# Designing a minibinder for a Knr4/Smi1-like protein

The target is a Knr4/Smi1-like domain-containing protein from Bacillus.

Target sequence: MDFYLKVKEFFAENTKENDFTGGIGEDKILKIEQNLQVTLPVSYKWFLRNYGSGGVYGIDLLGYDFGGASVVETTREYREYRELPSGLVVIEHVDFFGYCLDTNKMNSEGECPVVIWSEFGGYKELDSAHFIKFFYERLHEMKENWEEDQDWED

Starting binder: NPPSLTEPDIALYEFRAALRRRLHHKHERLVREFGADSPEAVEFKAASDRVLEETKEASRRFLEELKEERRQ

Predicted structure:
């Protein structure tokens, strides 16, 4: 399955241009990797190049926004205040935990799993071995939840 | 049938995510009916933001208490 195409199609049907901050160049991507001392997975770099940061349906994916590298800032905060293990990169902060790239588990295709980190529950594995598949599945889940709750008062 | 158990931090996030969506939809209806700058829409949004912050802080304290219990 071509998840890049599926994500692009999802955005064409469900988002507006201002839902994302805008793609960034390779120099900024390299600086993110240098500041965090990681190698980012290919699919997350694709997101950075094309979208920068943002999302819809309550998803706010970290990346590079108008204030700078939000993924760097948030990952550093987790390292400092939430005991985040080295090699994890926070790509979405959701109340009490983060969805993270576990770059300690990079495979030969330049991809790594997405996991949960919580200072309360620790490291939690997901069935997501690949950022772009995780993102596609999360977008669809959140859209479904959004539509369900829109009917709440009917 | 008994419900599936979910970790407390995930369960609280899911509860608050549903609350956020419902408050957002109500706000959207007020905007459509009265306008974005109307007292109805503006005051509801302010109250919604306060509720979301208050529930977040209450949830955070609850999780901290559970974390302390797990250390024992």
């Amino acid at each position: 399955m071509d998840f890049y195409l599926k994500v692009k199609e999802f955005f064409a049907e469900n988002t507006k241009e201002n839902d994302f901050t805008g793609g960034i160049g390779e120099d900024k991507i390299l600086k993110i990797e240098q500041n965090l001392q990681v190698t980012l997975p290919v699919s997350y770099k694709w997101f950075l190049r094309n979208y920068g940061s943002g999302g819809v349906y309550g998803i706010d994916l970290l990346g590079y926004d108008f204030g700078g590298a939000s993924v760097v800032e948030t990952t550093r905060e987790y390292r400092e205040y939430r005991e985040l293990p080295s090699g994890l990169v926070v790509i979405e902060h959701v109340d009490f935990f983060g969805y993270c790239l576990d770059t300690n588990k990079m495979n030969s295709e330049g991809e790594c799993p997405v996991v949960i980190w919580s200072e309360f529950g620790g490291y939690k594995e997901l069935d997501s071995a690949h950022f772009i598949k995780f993102f596609y599945e999360r977008l669809h889940e959140m859209k479904e939840n959004w539509e369900e709750d829109q009917d709440w008062e009917d | 049938n008994p419900p599936s158990l979910t970790e407390p931090d995930i369960a609280l996030y899911e509860f608050r995510a549903a609350l956020r969506r419902r408050l957002h939809h109500k706000h959207e209806r007020l905007v459509r009916e009265f306008g974005a700058d109307s007292p109805e829409a503006v005051e509801f949004k302010a109250a919604s933001d306060r509720v979301l912050e208050e529930t977040k802080e209450a949830s955070r304290r609850f999780l901290e208490e559970l974390k302390e219990e797990r250390r024992q």

Every structure and binding effect described here is a computed prediction, not an experimental measurement.

## 1. D9A and H25F

True or false: the binder substitutions D9A and H25F would favor binding. False; predicted binding falls sharply. Originally, binder D9 hydrogen-bonds to target S118, and binder H25 to the backbone of target W146. The mutant cannot be placed reliably, so its contacts offer no explanation. The starting design remains the template, meaning the best design so far, from which each mutant is made.

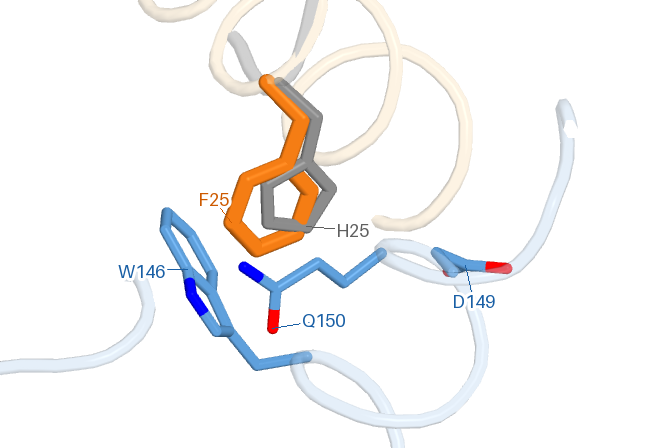
H25F, overlaid on the template's pose, with the old side chain gray, the new one orange, and target W146, D149 and Q150 blue. These views use one predicted model apiece and draw its polar contacts as dashes; the description keeps to bonds found in a majority of the models.

## 2. H25F

How would H25F alone change engagement with the target? It weakens predicted engagement. Phenylalanine still lies against target W146, D149 and Q150, but cannot make histidine's hydrogen bond, which probably explains the loss.

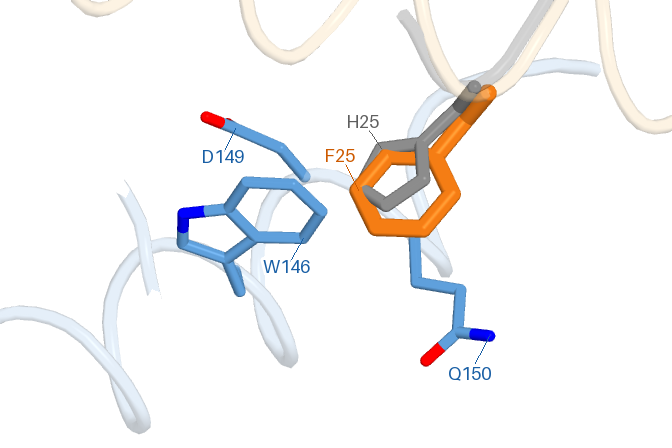
H25F beside target W146, D149 and Q150.

## 3. R21F

What's R21F likely to do to binding? Likely diminish it greatly. On the binder's first helix, R21 forms a salt bridge with target D149 and hydrogen-bonds to the backbone of target N145. Phenylalanine reaches target Y57 and M142, but that apparently cannot replace the polar links. Binder R70 also loses its hydrogen bond to the target's F120 backbone.

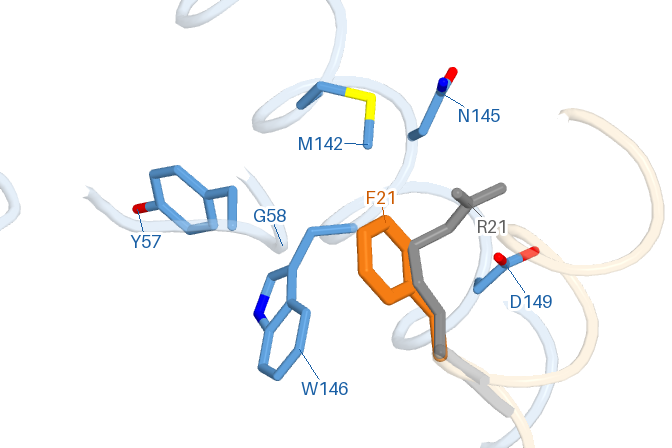
R21F among target Y57, M142, N145, W146 and D149.

## 4. H25L

True or false: H25L would favor binding. False; it is predicted to disfavor binding strongly. Leucine keeps histidine's neighbors without its hydrogen bond, the binder shifts, and its R70 again releases the target backbone. Lacking a flat ring as well may be why leucine fares worse than phenylalanine.

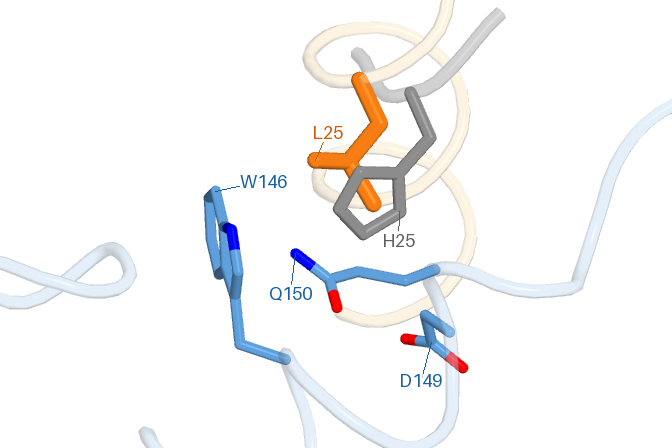
H25L beside target W146, D149 and Q150.

## 5. I10W and R21L

How would I10W and R21L change engagement? They greatly weaken modelled engagement, leaving no dependable pose. Tryptophan may be too bulky where binder I10 nestles against target F97, I116 and K124, while leucine cannot pair with target D149. Either could be responsible.

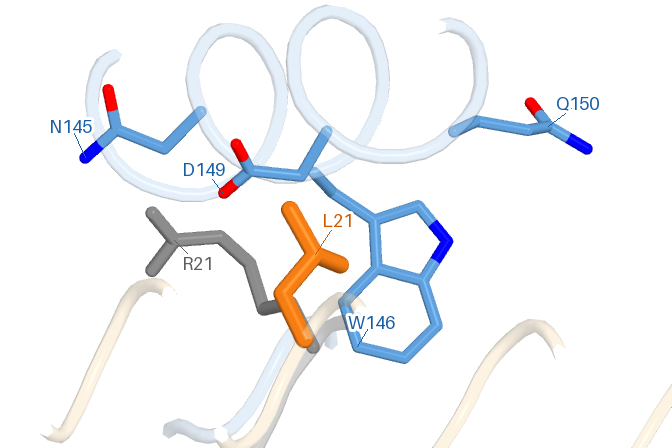
R21L, overlaid on the template's pose, near target N145, W146 and D149.

## 6. E7R and H25F

What are E7R and H25F likely to do to binding? Likely diminish it severely, with the binder's placement uncertain. Binder E7 rests against target K124, so arginine would put like charges together. That may be why the pair does worse than H25F alone.

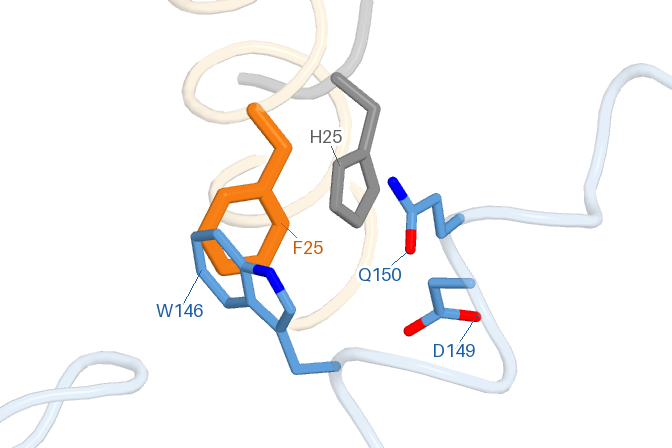
H25F, overlaid on the template's pose, near target W146, D149 and Q150.

## 7. Y13E and K67M

True or false: Y13E and K67M would favor binding. False; predicted binding is far weaker, and no convincing complex emerges. Binder Y13 covers target V94, D95 and F97 and hydrogen-bonds to target R138. Glutamate removes the ring and brings negative charge toward D95, a plausible penalty, though K67M also alters a contact with target F120.

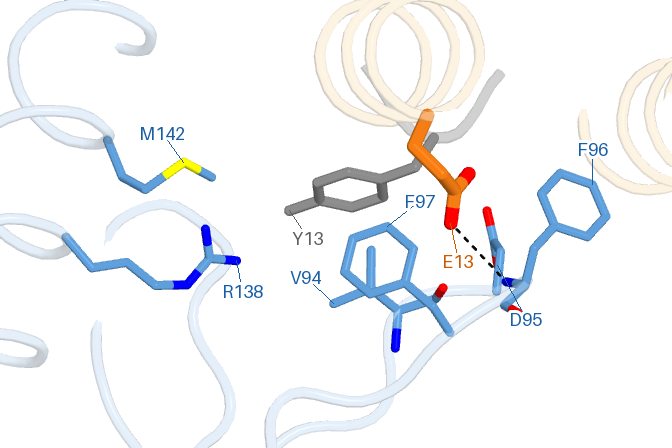
Y13E near target V94, D95, F97 and R138.

## 8. R20K, R22A, L63D and E64R

How would R20K, R22A, L63D and E64R change engagement? They sharply weaken predicted engagement. In the template, binder R20 and R22 pair with target D95 and D149, respectively. Binder L63 touches target F96 and F120, and binder E64 touches the latter. Aspartate seems ill-suited to those rings, but without a trustworthy pose the cause stays open.

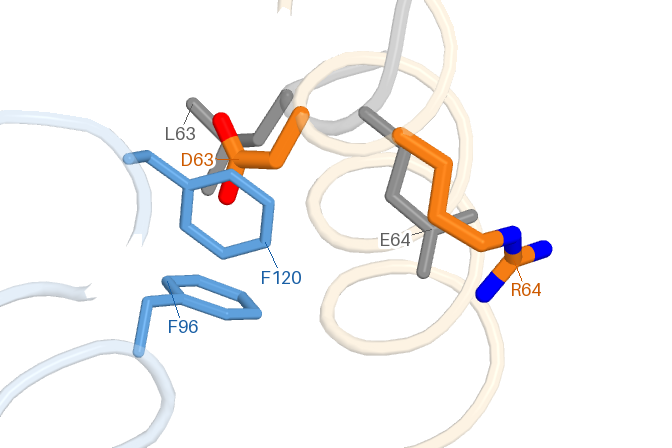
L63D and E64R, overlaid on the template's pose, near target F96 and F120.

## 9. D9M, I10W, R21H and K67V

What are D9M, I10W, R21H and K67V likely to do to binding? Likely diminish it drastically. All the replaced residues touch the target, and the mutant has no clear placement. As in mutant 5, bulk at position 10 accompanies the loss of binder R21, although neither effect is isolated.

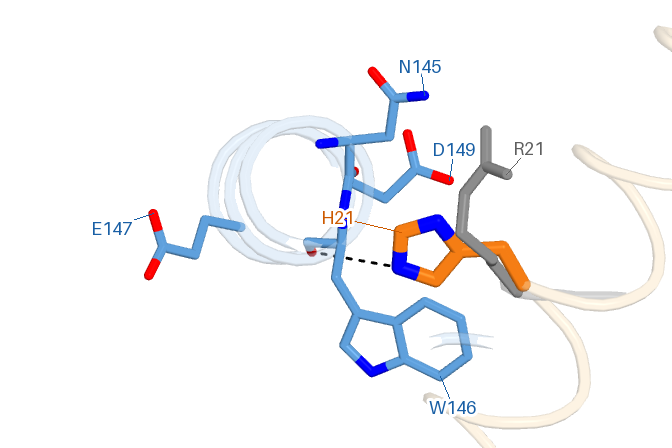
R21H near target N145, W146 and D149.

## 10. R21Y

True or false: R21Y would favor binding. False; computed binding is far poorer, and the pose is unresolved. Tyrosine can donate a hydrogen bond but offers target D149 no positive charge. Together with R21F, this suggests that arginine's charge and reach matter.

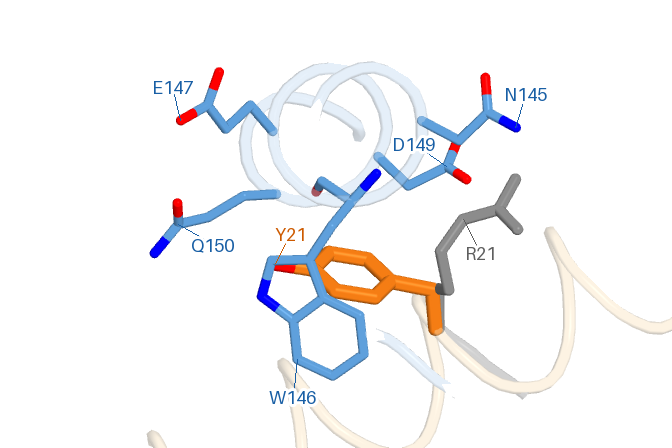
R21Y, overlaid on the template's pose, near target N145, W146 and D149.

## 11. T6V and D9A

How would T6V and D9A change engagement? They strengthen predicted engagement, and this mutant becomes the template. Binder T6 has no lasting contact, whereas the similarly sized, nonpolar valine settles against target G122 and K124. Alanine gives up the hydrogen bond to target S118 and only grazes the surface.

Elsewhere, binder L5 meets target F120 and binder R60 pairs with target E119, while binder R70 loses its backbone bond. Better packing may outweigh the lost bonds, but neither substitution earns the credit alone.

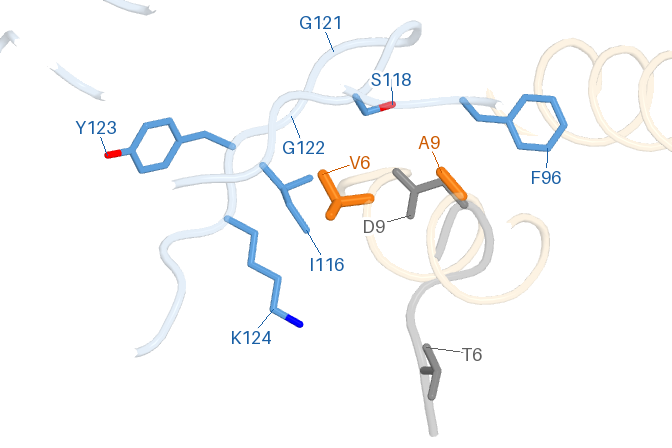
T6V and D9A near target F96, S118, G122 and K124.

## 12. K56Y

What's K56Y likely to do to binding? Likely enhance it, so it joins the template. On the binder's second helix, lysine touches target F96, while tyrosine spans both D95 and F96. Its broad ring probably suits this partly aromatic patch. Farther away, binder K26 gains a salt bridge to target D154.

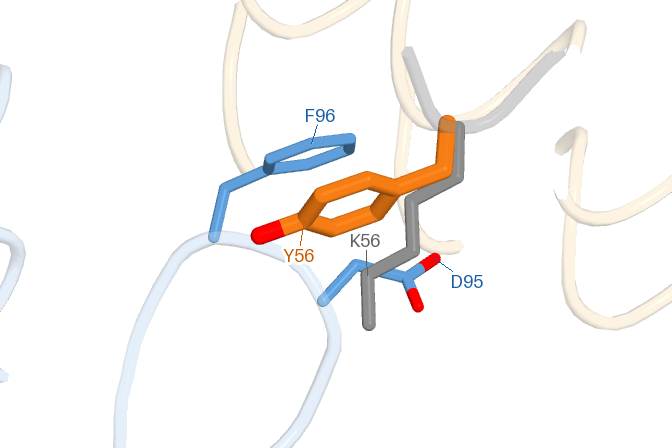
K56Y beside target D95 and F96.

## 13. V6I, A9D, H24R and K26R

True or false: V6I, A9D, H24R and K26R would favor binding. False; predicted binding is about the same, and the template stays. Isoleucine reaches target I116 and Y123, aspartate restores the bond to target S118, and binder R24 keeps histidine's contact with target W146. However, binder R26 loses the bridge to target D154, and some packing elsewhere disappears. Gains and losses may cancel.

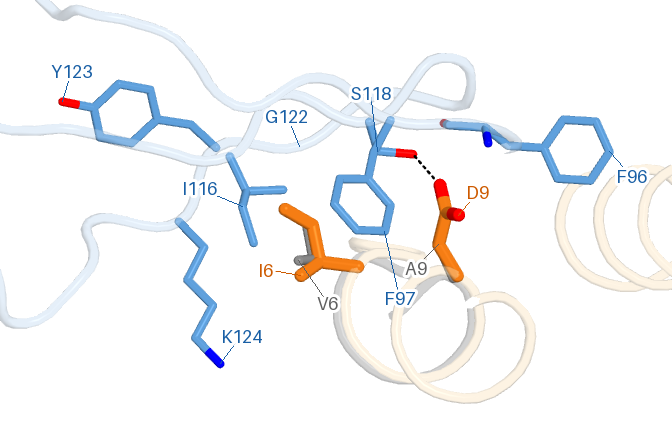
V6I and A9D near target F96, F97, I116, S118, Y123 and K124.

## 14. H25F

How would H25F change this template's engagement? It leaves modelled engagement essentially unchanged and is not kept. Here binder H25 touches only target Q150, while phenylalanine also meets W146 and D149. Unlike in mutant 2, there is no hydrogen bond to lose, which may explain the tolerance.

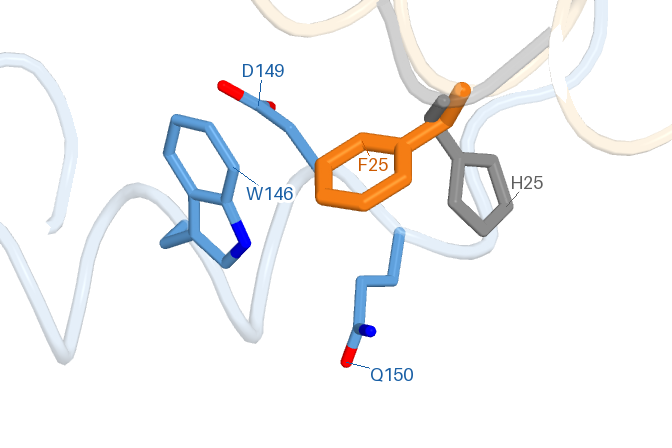
H25F beside target W146, D149 and Q150.

## 15. K26Y and K67L

What are K26Y and K67L likely to do to binding? Likely diminish it. Binder K26 pairs with target D154, while binder K67 hydrogen-bonds to the target's E119 backbone and leans on F120. Their replacements merely brush the target, suggesting that one or both positions benefit from a long, positive side chain.

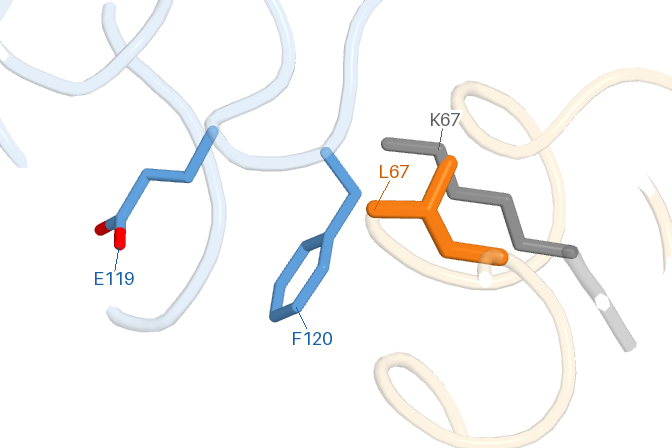
K67L near target E119 and F120.

## 16. P8I, A18R, R60I and K67R

True or false: P8I, A18R, R60I and K67R would favor binding. True; predicted binding improves, and all enter the template. R60I surrenders a salt bridge to target E119, but removes a positive charge near target R82 and sets a hydrophobic side chain against target F96 and F120. Binder R67 takes over the bridge while keeping lysine's contacts.

This division of labor plausibly helps. Binder positions 8 and 18 make little or no contact, though their contribution cannot be excluded.

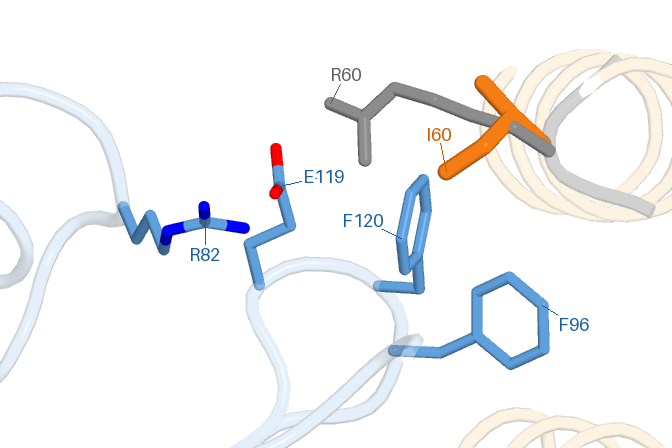
R60I among target R82, F96, E119 and F120.

## 17. V6T, R18A, H25R and I60R

How would V6T, R18A, H25R and I60R change engagement? They weaken predicted engagement, so the template stands. Threonine hydrogen-bonds to target S118, binder R25 keeps histidine's contacts, and position 18 remains marginal. Binder R60 regains target E119 but again approaches target R82. That repulsion may contribute, as may the loss of binder R20's bridge to target D95 and of binder L12 and R16's contacts with target F96.

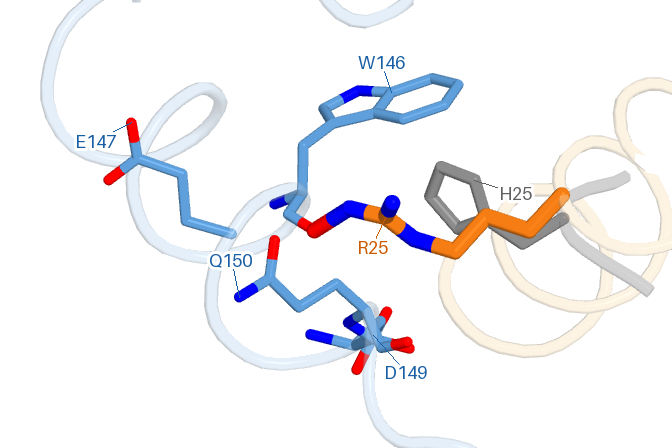
H25R beside target W146, D149 and Q150.

## What this target wants from a binder

The best design is mutant 16, predicted to bind far better than the start. It carries T6V, P8I, D9A, A18R, K56Y, R60I and K67R.

Final sequence: NPPSLVEIAIALYEFRARLRRRLHHKHERLVREFGADSPEAVEFKAASDRVLEETYEASIRFLEELREERRQ

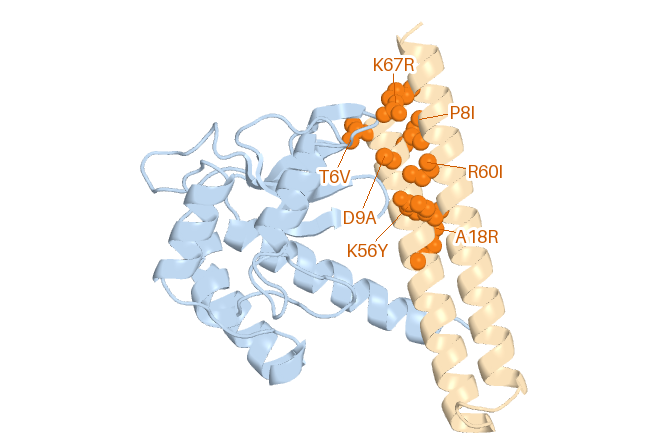
The final complex, with the target pale blue, the binder pale orange, and side chains that differ from the start as orange spheres.

The predictions favor hydrophobic or aromatic cover for target F96, F97 and F120, supplied by binder L5, I10, L12 and Y13 on the first helix and Y56, I60 and L63 on the second. Binder V6 extends the packing toward target K124. Among the adopted substitutions, only K56Y is shown to help on its own.

They also favor long, positive side chains facing the target's acids: binder R16 and R20 at target D95, binder R21 and R22 at target D149, binder K26 at target D154, and binder R67 at target E119. Binder H24 and H25 lie against target W146, with H25 able to hydrogen-bond to its backbone.

The predictions argue most directly against aromatic replacements for binder R21 and against leucine at position 25, where phenylalanine is at best neutral. Combined substitutions suggest, less firmly, avoiding tryptophan at binder position 10, acids at 13 and 63, and positive charge at 7 and 60, near target K124 and R82.